Student: The target is a bacterial S-adenosylmethionine tRNA ribosyltransferase: MAAQNNDTRGSNRDVRTAIMQLLAARGPDKTICPSEAARRVRPDAWRPLLPIVREAAGQLAAAGTIVVQQGDRTVDVADARGPIRLALASGKSQQQNSQDEKPDP

The starting nanobody is: EVKLVESGGGLVQPGGSLRLSCAASGSIVRFYEMGWYRQTPGKQRDLVADINDEGSTYYGDSVKGRFTISRDNTKNTVYLQMNSLKPEDTAVYYCYGEDYDEHEYWGQGTQVTVSS

Co-folded model of the target and the binder:
């Protein structure tokens, strides 16, 4: 029972919390990588959390609270290959993409 | 090849201080994050502190306020100032680094013993 909550549902919640706490503490101009969030949740066994961190980052990005980046570009975590960084959406100037507002279906 | 080399460990009395250093030889690798773990025999490794390339730090709850991590960005070197040491801080301390491709690097460890 308790182990089941810690394996998936609890881990996703803890990871989302860690992401937001880290980003808030660092401010709008800084980024984190997935391993920082994972280490916050499980310092001794953090590597298995990395897929959960990417999932949580996708959820937070879809909600508009963070952006996922590679280099200088905002990317969709589902399409990203290789290392990513996470940042607060409201604080990043490049997140604006001074272009047209969002959506142009 | 990259090696992380710790120094500064030793025997110290309770309430004392030590400063650990860890330098990366082979300096081509740039680290996103550097830090320290510690381990006592028969127990899991605990994250003590880390610091990323932007200067942002994290401390484990048991060391907050007593330990300070810092980093020299130009030398790939990380330091851990340990004050108000307690017997519970006795452990092997491992230097840790992670590059921008999520590759891990570990030192061989340095013993810290806090004992009267």
């Amino acid at each position: 029972m308790a182990a089941q909550n810690n394996d998936t549902r609890g881990s996703n919640r803890d990871v989302r919390t860690a992401i937001m706490q880290l980003l808030a503490a660092r401010g709008p101009d800084k980024t984190i990588c997935p391993s920082e969030a994972a280490r916050r949740v499980r310092p001794d066994a953090w590597r298995p959390l990395l897929p959960i961190v990417r999932e949580a980052a996708g959820q937070l990005a879809a909600a508009g609270t963070i952006v996922v980046q590679q280099g200088d570009r905002t990317v969709d975590v589902a399409d990203a290959r290789g290392p990513i960084r996470l940042a607060l959406a409201s604080g990043k100037s490049q997140q604006q993409n001074s272009q047209d507002e969002k959506p142009d279906p | 090849e990259v090696k992380l080399v710790e120094s500064g460990g030793g025997l110290v009395q309770p309430g004392g201080s030590l400063r650990l250093s860890c330098a990366a030889s082979g300096s081509i690798v740039r680290f996103y994050e550097m830090g320290w773990y510690r381990q006592t025999p028969g127990k899991q490794r605990d994250l003590v502190a880390d610091i990323n390339d932007e200067g942002s730090t994290y401390y484990g709850d048991s060391v907050k306020g007593r330990f300070t991590i810092s980093r020299d960005n130009t030398k790939n070197t990380v330091y851990l100032q340990m004050n108000s040491l307690k017997p519970e801080d006795t452990a092997v301390y491992y230097c840790y680094g992670e590059d921008y491709d999520e590759h891990e690097y570990w030192g061989q460890g340095t013993q810290v013993t806090v004992s009267s």

Tutor: All structures and outcomes here come from computer prediction, and none is confirmed by experiment.

Student: Numbering each chain sequentially, what does E102Y in the nanobody's CDR3 do?

Tutor: E102 only grazes the target's P34, R47 and P83. The variant ranks worse than the starting design, our reference. Its placement is uncertain, and such faint contacts don't explain the loss.

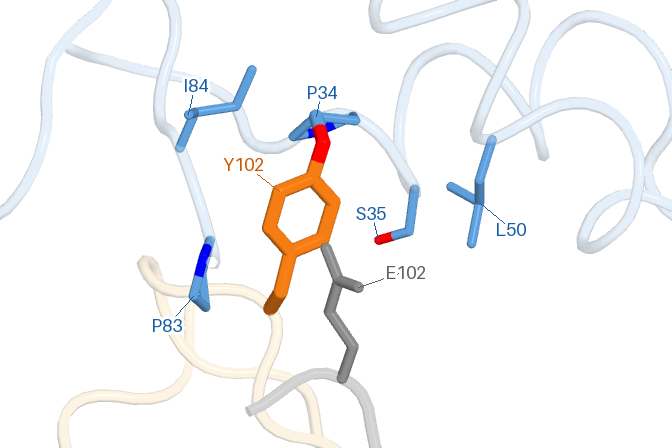
E102Y near P34, L50 and P83, with the old side chain gray, the new one orange and target residues blue. Only one of the repeated predictions is pictured each time, with dashes for its possible hydrogen bonds; the discussion ignores those that don't recur across predictions.

Student: What about Y96I, also in CDR3?

Tutor: Y96 lies against the target's R39 and hydrogen-bonds to it. Predicted binding is reduced, with no reliable pose. Isoleucine cannot make that bond, which may matter in this design.

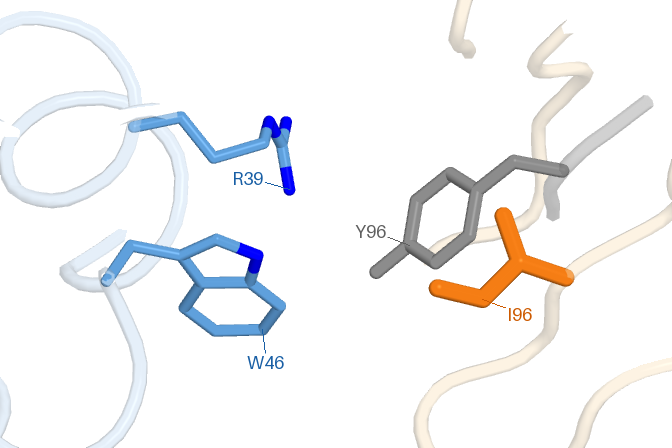
Y96I beside the target's R39 and W46.

Student: And Y96I together with E102Y?

Tutor: This replaces both the R39 partner and the lightly touching glutamate. The pair ranks worse and has no clear placement, so neither mutation rescues the other.

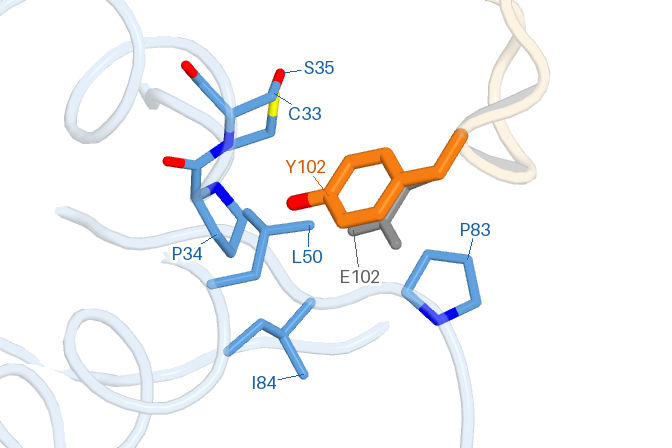
E102Y overlaid on the reference pose, near the target's P34, L50 and P83.

Student: How does S56Q fare in CDR2?

Tutor: S56 sits against the target's R26 and forms a hydrogen bond with it. Glutamine reduces predicted binding. The pose is unresolved, but the longer side chain may not fit so close to the arginine.

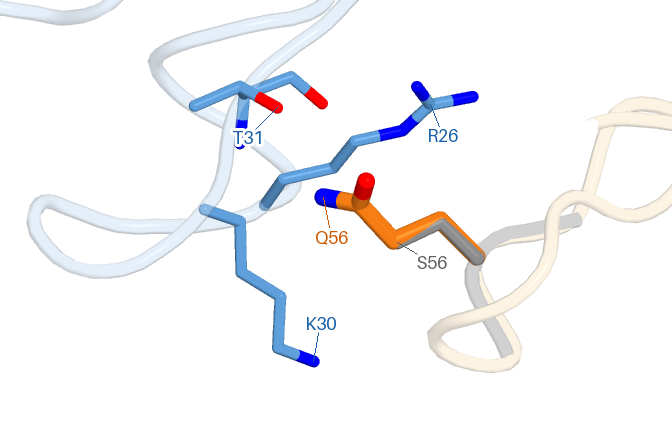
S56Q overlaid on the reference pose, near the target's R26, K30 and T31.

Student: What if Y32N in CDR1 accompanies E104W in CDR3?

Tutor: Y32 rests on the target's C33, E36 and R85, hydrogen-bonding to E36 and the C33 backbone. E104 forms salt bridges with R39 and R47 and leans on W46. The variant ranks worse, without a dependable pose. Losing the salt bridges could hurt, but the two mutations cannot be separated here.

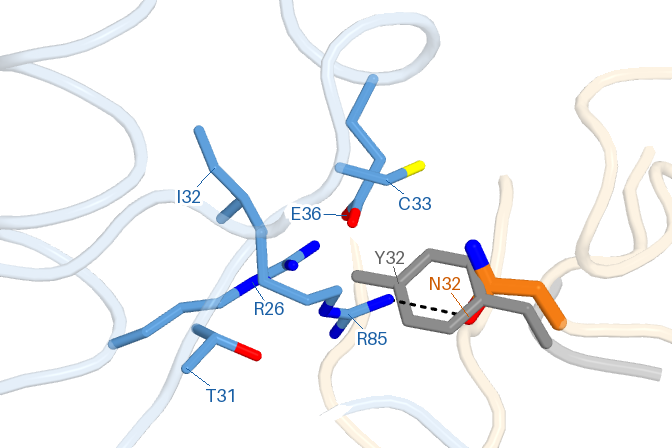
Y32N near the target's C33, E36 and R85.

Student: And Y32F alone?

Tutor: It keeps the ring that rests on C33, E36 and R85 but removes the hydroxyl. Predicted binding is reduced and the placement is unclear. Perhaps a ring without a polar group suits this charged patch poorly.

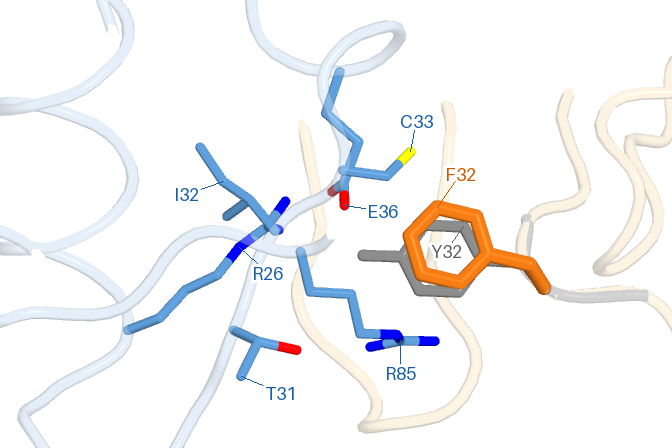
Y32F overlaid on the reference pose, near the target's C33, E36 and R85.

Student: What happens with E33L in CDR1?

Tutor: E33 makes a salt bridge with the target's R39 but also sits near the negative E36. Predicted binding is greatly improved, and this becomes the reference. L33 packs against E36, while Y96 loses its hydrogen bond to R39. Relieving the charge repulsion probably outweighs both lost bonds.

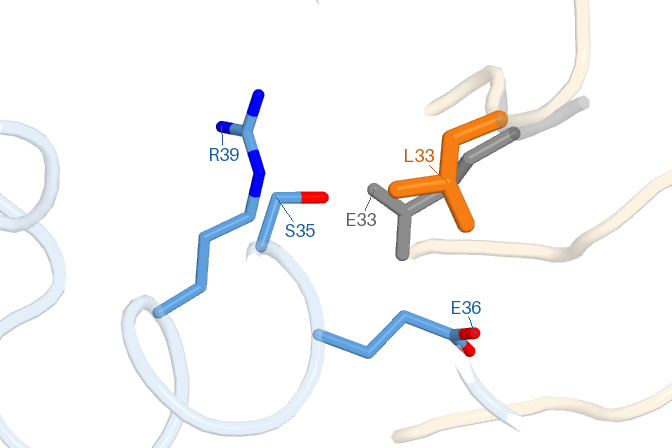
E33L beside the target's S35, E36 and R39.

Student: With L33 in place, what does E54D do in CDR2?

Tutor: In this reference, E54 only brushes the target's K30 and T31. The variant ranks far worse and cannot be placed reliably. Aspartate keeps the charge, so reach may matter, though those light contacts hardly explain so large a drop.

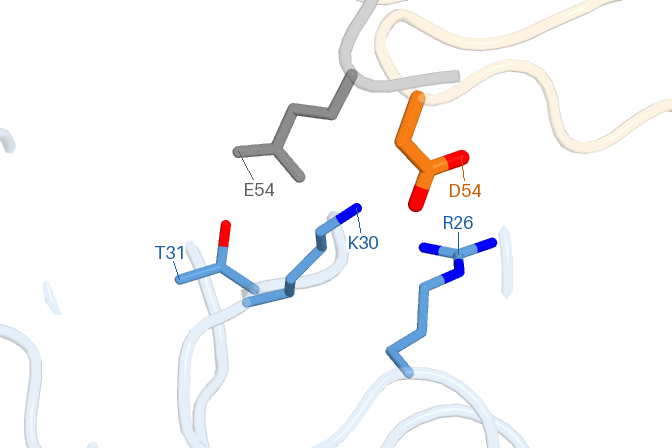
E54D near the target's R26, K30 and T31.

Student: How about D50W with N52W, both in CDR2?

Tutor: D50 has marginal contact with the target's R39, and N52 with R26 and E36. Predicted binding is sharply reduced. No trustworthy pose emerges, and two bulky rings may simply crowd the interface.

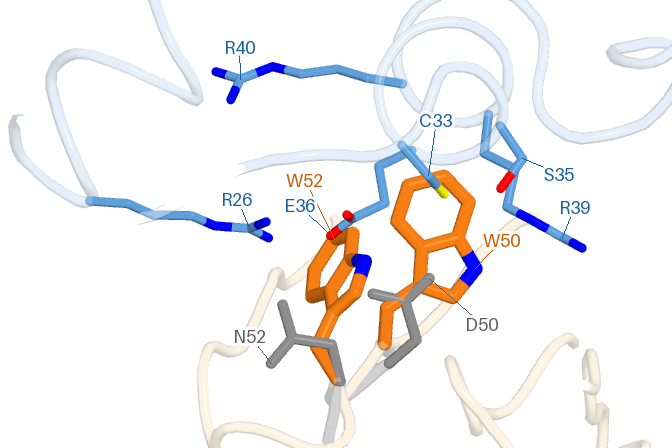
D50W and N52W overlaid on the reference pose, near the target's R26, E36 and R39.

Student: And E54D with E104D?

Tutor: E54 skims K30 and T31, while E104 has a salt bridge to the target's R39 and both packs and hydrogen-bonds with W46. Shortening both ranks far worse, leaving the pose in doubt. E54D does that alone, so E104D's own effect is unknown.

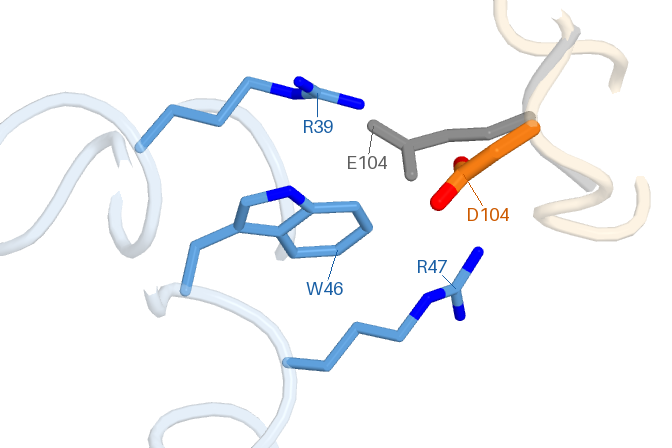
E104D overlaid on the reference pose, near the target's R39, W46 and R47.

Student: What does D50N with Y96I give?

Tutor: D50 just reaches the target's R39, and Y96 now only packs against it. Predicted binding is improved, so both mutations join the reference. N50 and I96 touch R39 lightly, and the nanobody's N52 gains packing on E36. Y96I may be tolerable now that its hydrogen bond is already gone, and D50N may ease repulsion from the acidic target residue E36, but neither can be credited alone.

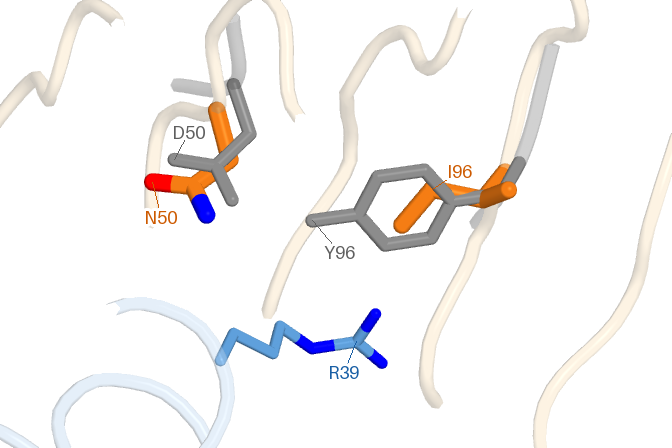
D50N and Y96I around the target's R39.

Student: What about Y32K plus E102W?

Tutor: Y32 packs on the target's C33 and R85 and still hydrogen-bonds to E36 and the C33 backbone. E102's backbone bonds to R47. Predicted binding is essentially unchanged, so the reference stays. K32 keeps only the C33 packing, while W102 retains the backbone bond and adds packing on L50 and P83. A loss and a gain may cancel.

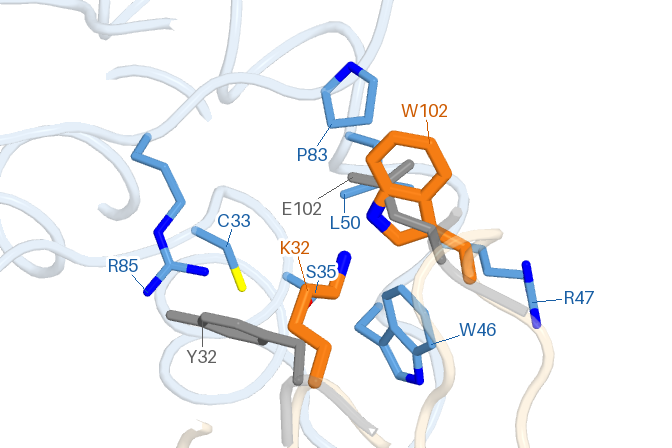
Y32K and E102W near the target's C33, R47, L50 and P83.

Student: And E54I with D101Q in CDR3?

Tutor: E54 now has a salt bridge to the target's R85 and hydrogen bonds to K30 and T31, while D101 has no stable contact. This variant ranks far worse, with no convincing placement. E54I is the likelier cause, since isoleucine has no polar side chain, though it is not isolated.

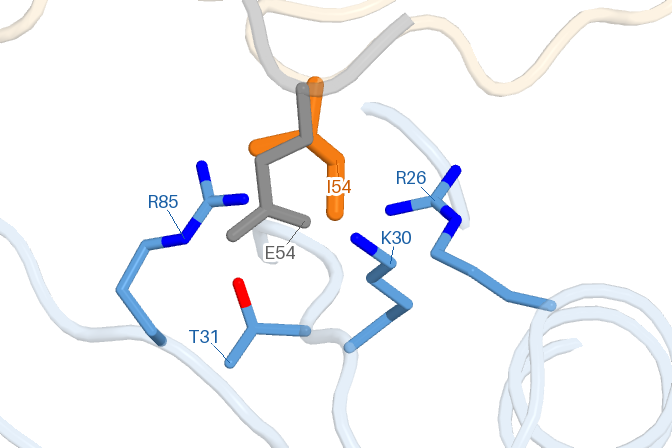
E54I near the target's K30, T31 and R85.

Student: How does Y32T with E54H compare?

Tutor: It replaces Y32, on C33, E36 and R85, and E54, bonded to K30, T31 and R85. Predicted binding is strongly reduced and the pose is uncertain. Either could contribute, but the result fits a need for glutamate at 54.

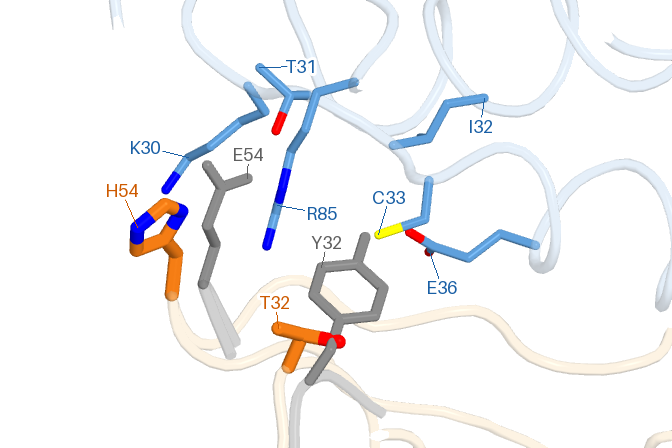
Y32T and E54H near the target's K30, T31, C33 and R85.

Student: What does Y32N do by itself?

Tutor: The tyrosine packs on C33 and R85 and bonds to C33 and E36. The variant ranks better and becomes the reference. N32 trades those contacts for a hydrogen bond to the target's R85, and E54 loses its salt bridge there. A small amide may suit this polar patch, though the contacts don't fully explain the gain. The earlier loss with Y32N could reflect E104W or the different background.

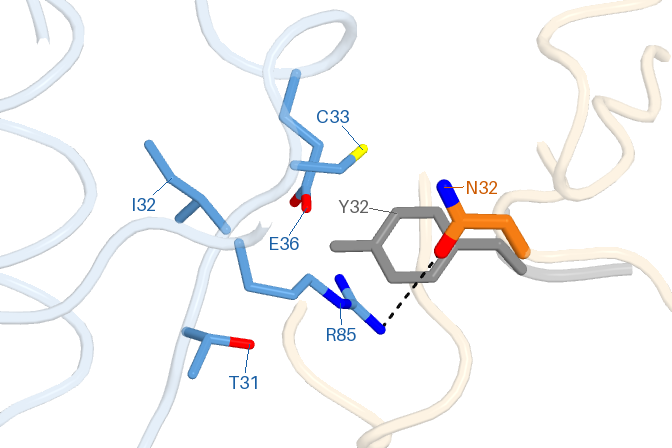
Y32N beside the target's C33, E36 and R85.

Student: And N52Y?

Tutor: N52 packs against the target's E36 and hydrogen-bonds to it. Predicted binding is greatly reduced, with no settled pose. As with the tryptophan pair, there may be too little room for a ring.

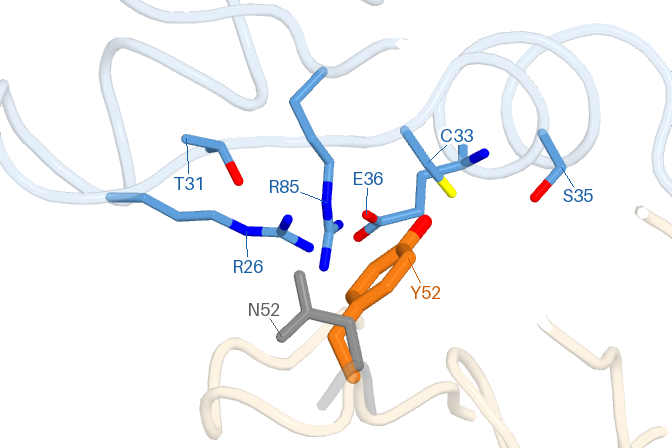
N52Y overlaid on the reference pose, near the target's R26, C33 and E36.

Student: Which design is best overall?

Tutor: The one carrying Y32N, E33L, D50N and Y96I, which ranks far better than the start and has a confidently predicted interface: EVKLVESGGGLVQPGGSLRLSCAASGSIVRFNLMGWYRQTPGKQRDLVANINDEGSTYYGDSVKGRFTISRDNTKNTVYLQMNSLKPEDTAVYYCIGEDYDEHEYWGQGTQVTVSS

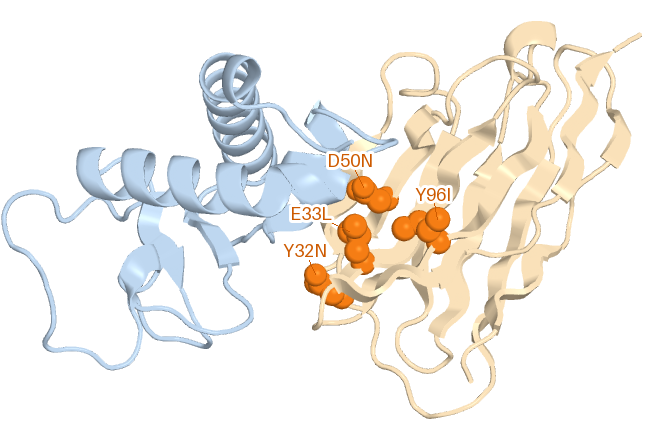
The final complex, with the target pale blue, the nanobody pale orange and the changed side chains as orange spheres.

Student: So what does this target want from a binder?

Tutor: The predictions favor acidic side chains facing its arginines, but neutral ones facing its E36. The nanobody's E98 and E104 pair with R39, also bonding to S35 and W46 respectively, and D53 pairs with R85. Leucine at 33, packed on E36 and R39, gives the clearest gain.

They also favor small polar residues at 32, 52 and 56, facing R85, E36 and R26, and glutamate at 54 beside K30 and T31. N50 and I96 are favored as a pair alongside L33. The nanobody's Y37, Q44, L47 and Y58 cover R39, R40, P43 and D44, though no variant probes them.

Avoid a negative charge at 33, rings at 52, glutamine at 56 and replacing E54, even with aspartate. Context matters too, since a mutation that ranks worse in one design can belong to a better one once its neighbors change.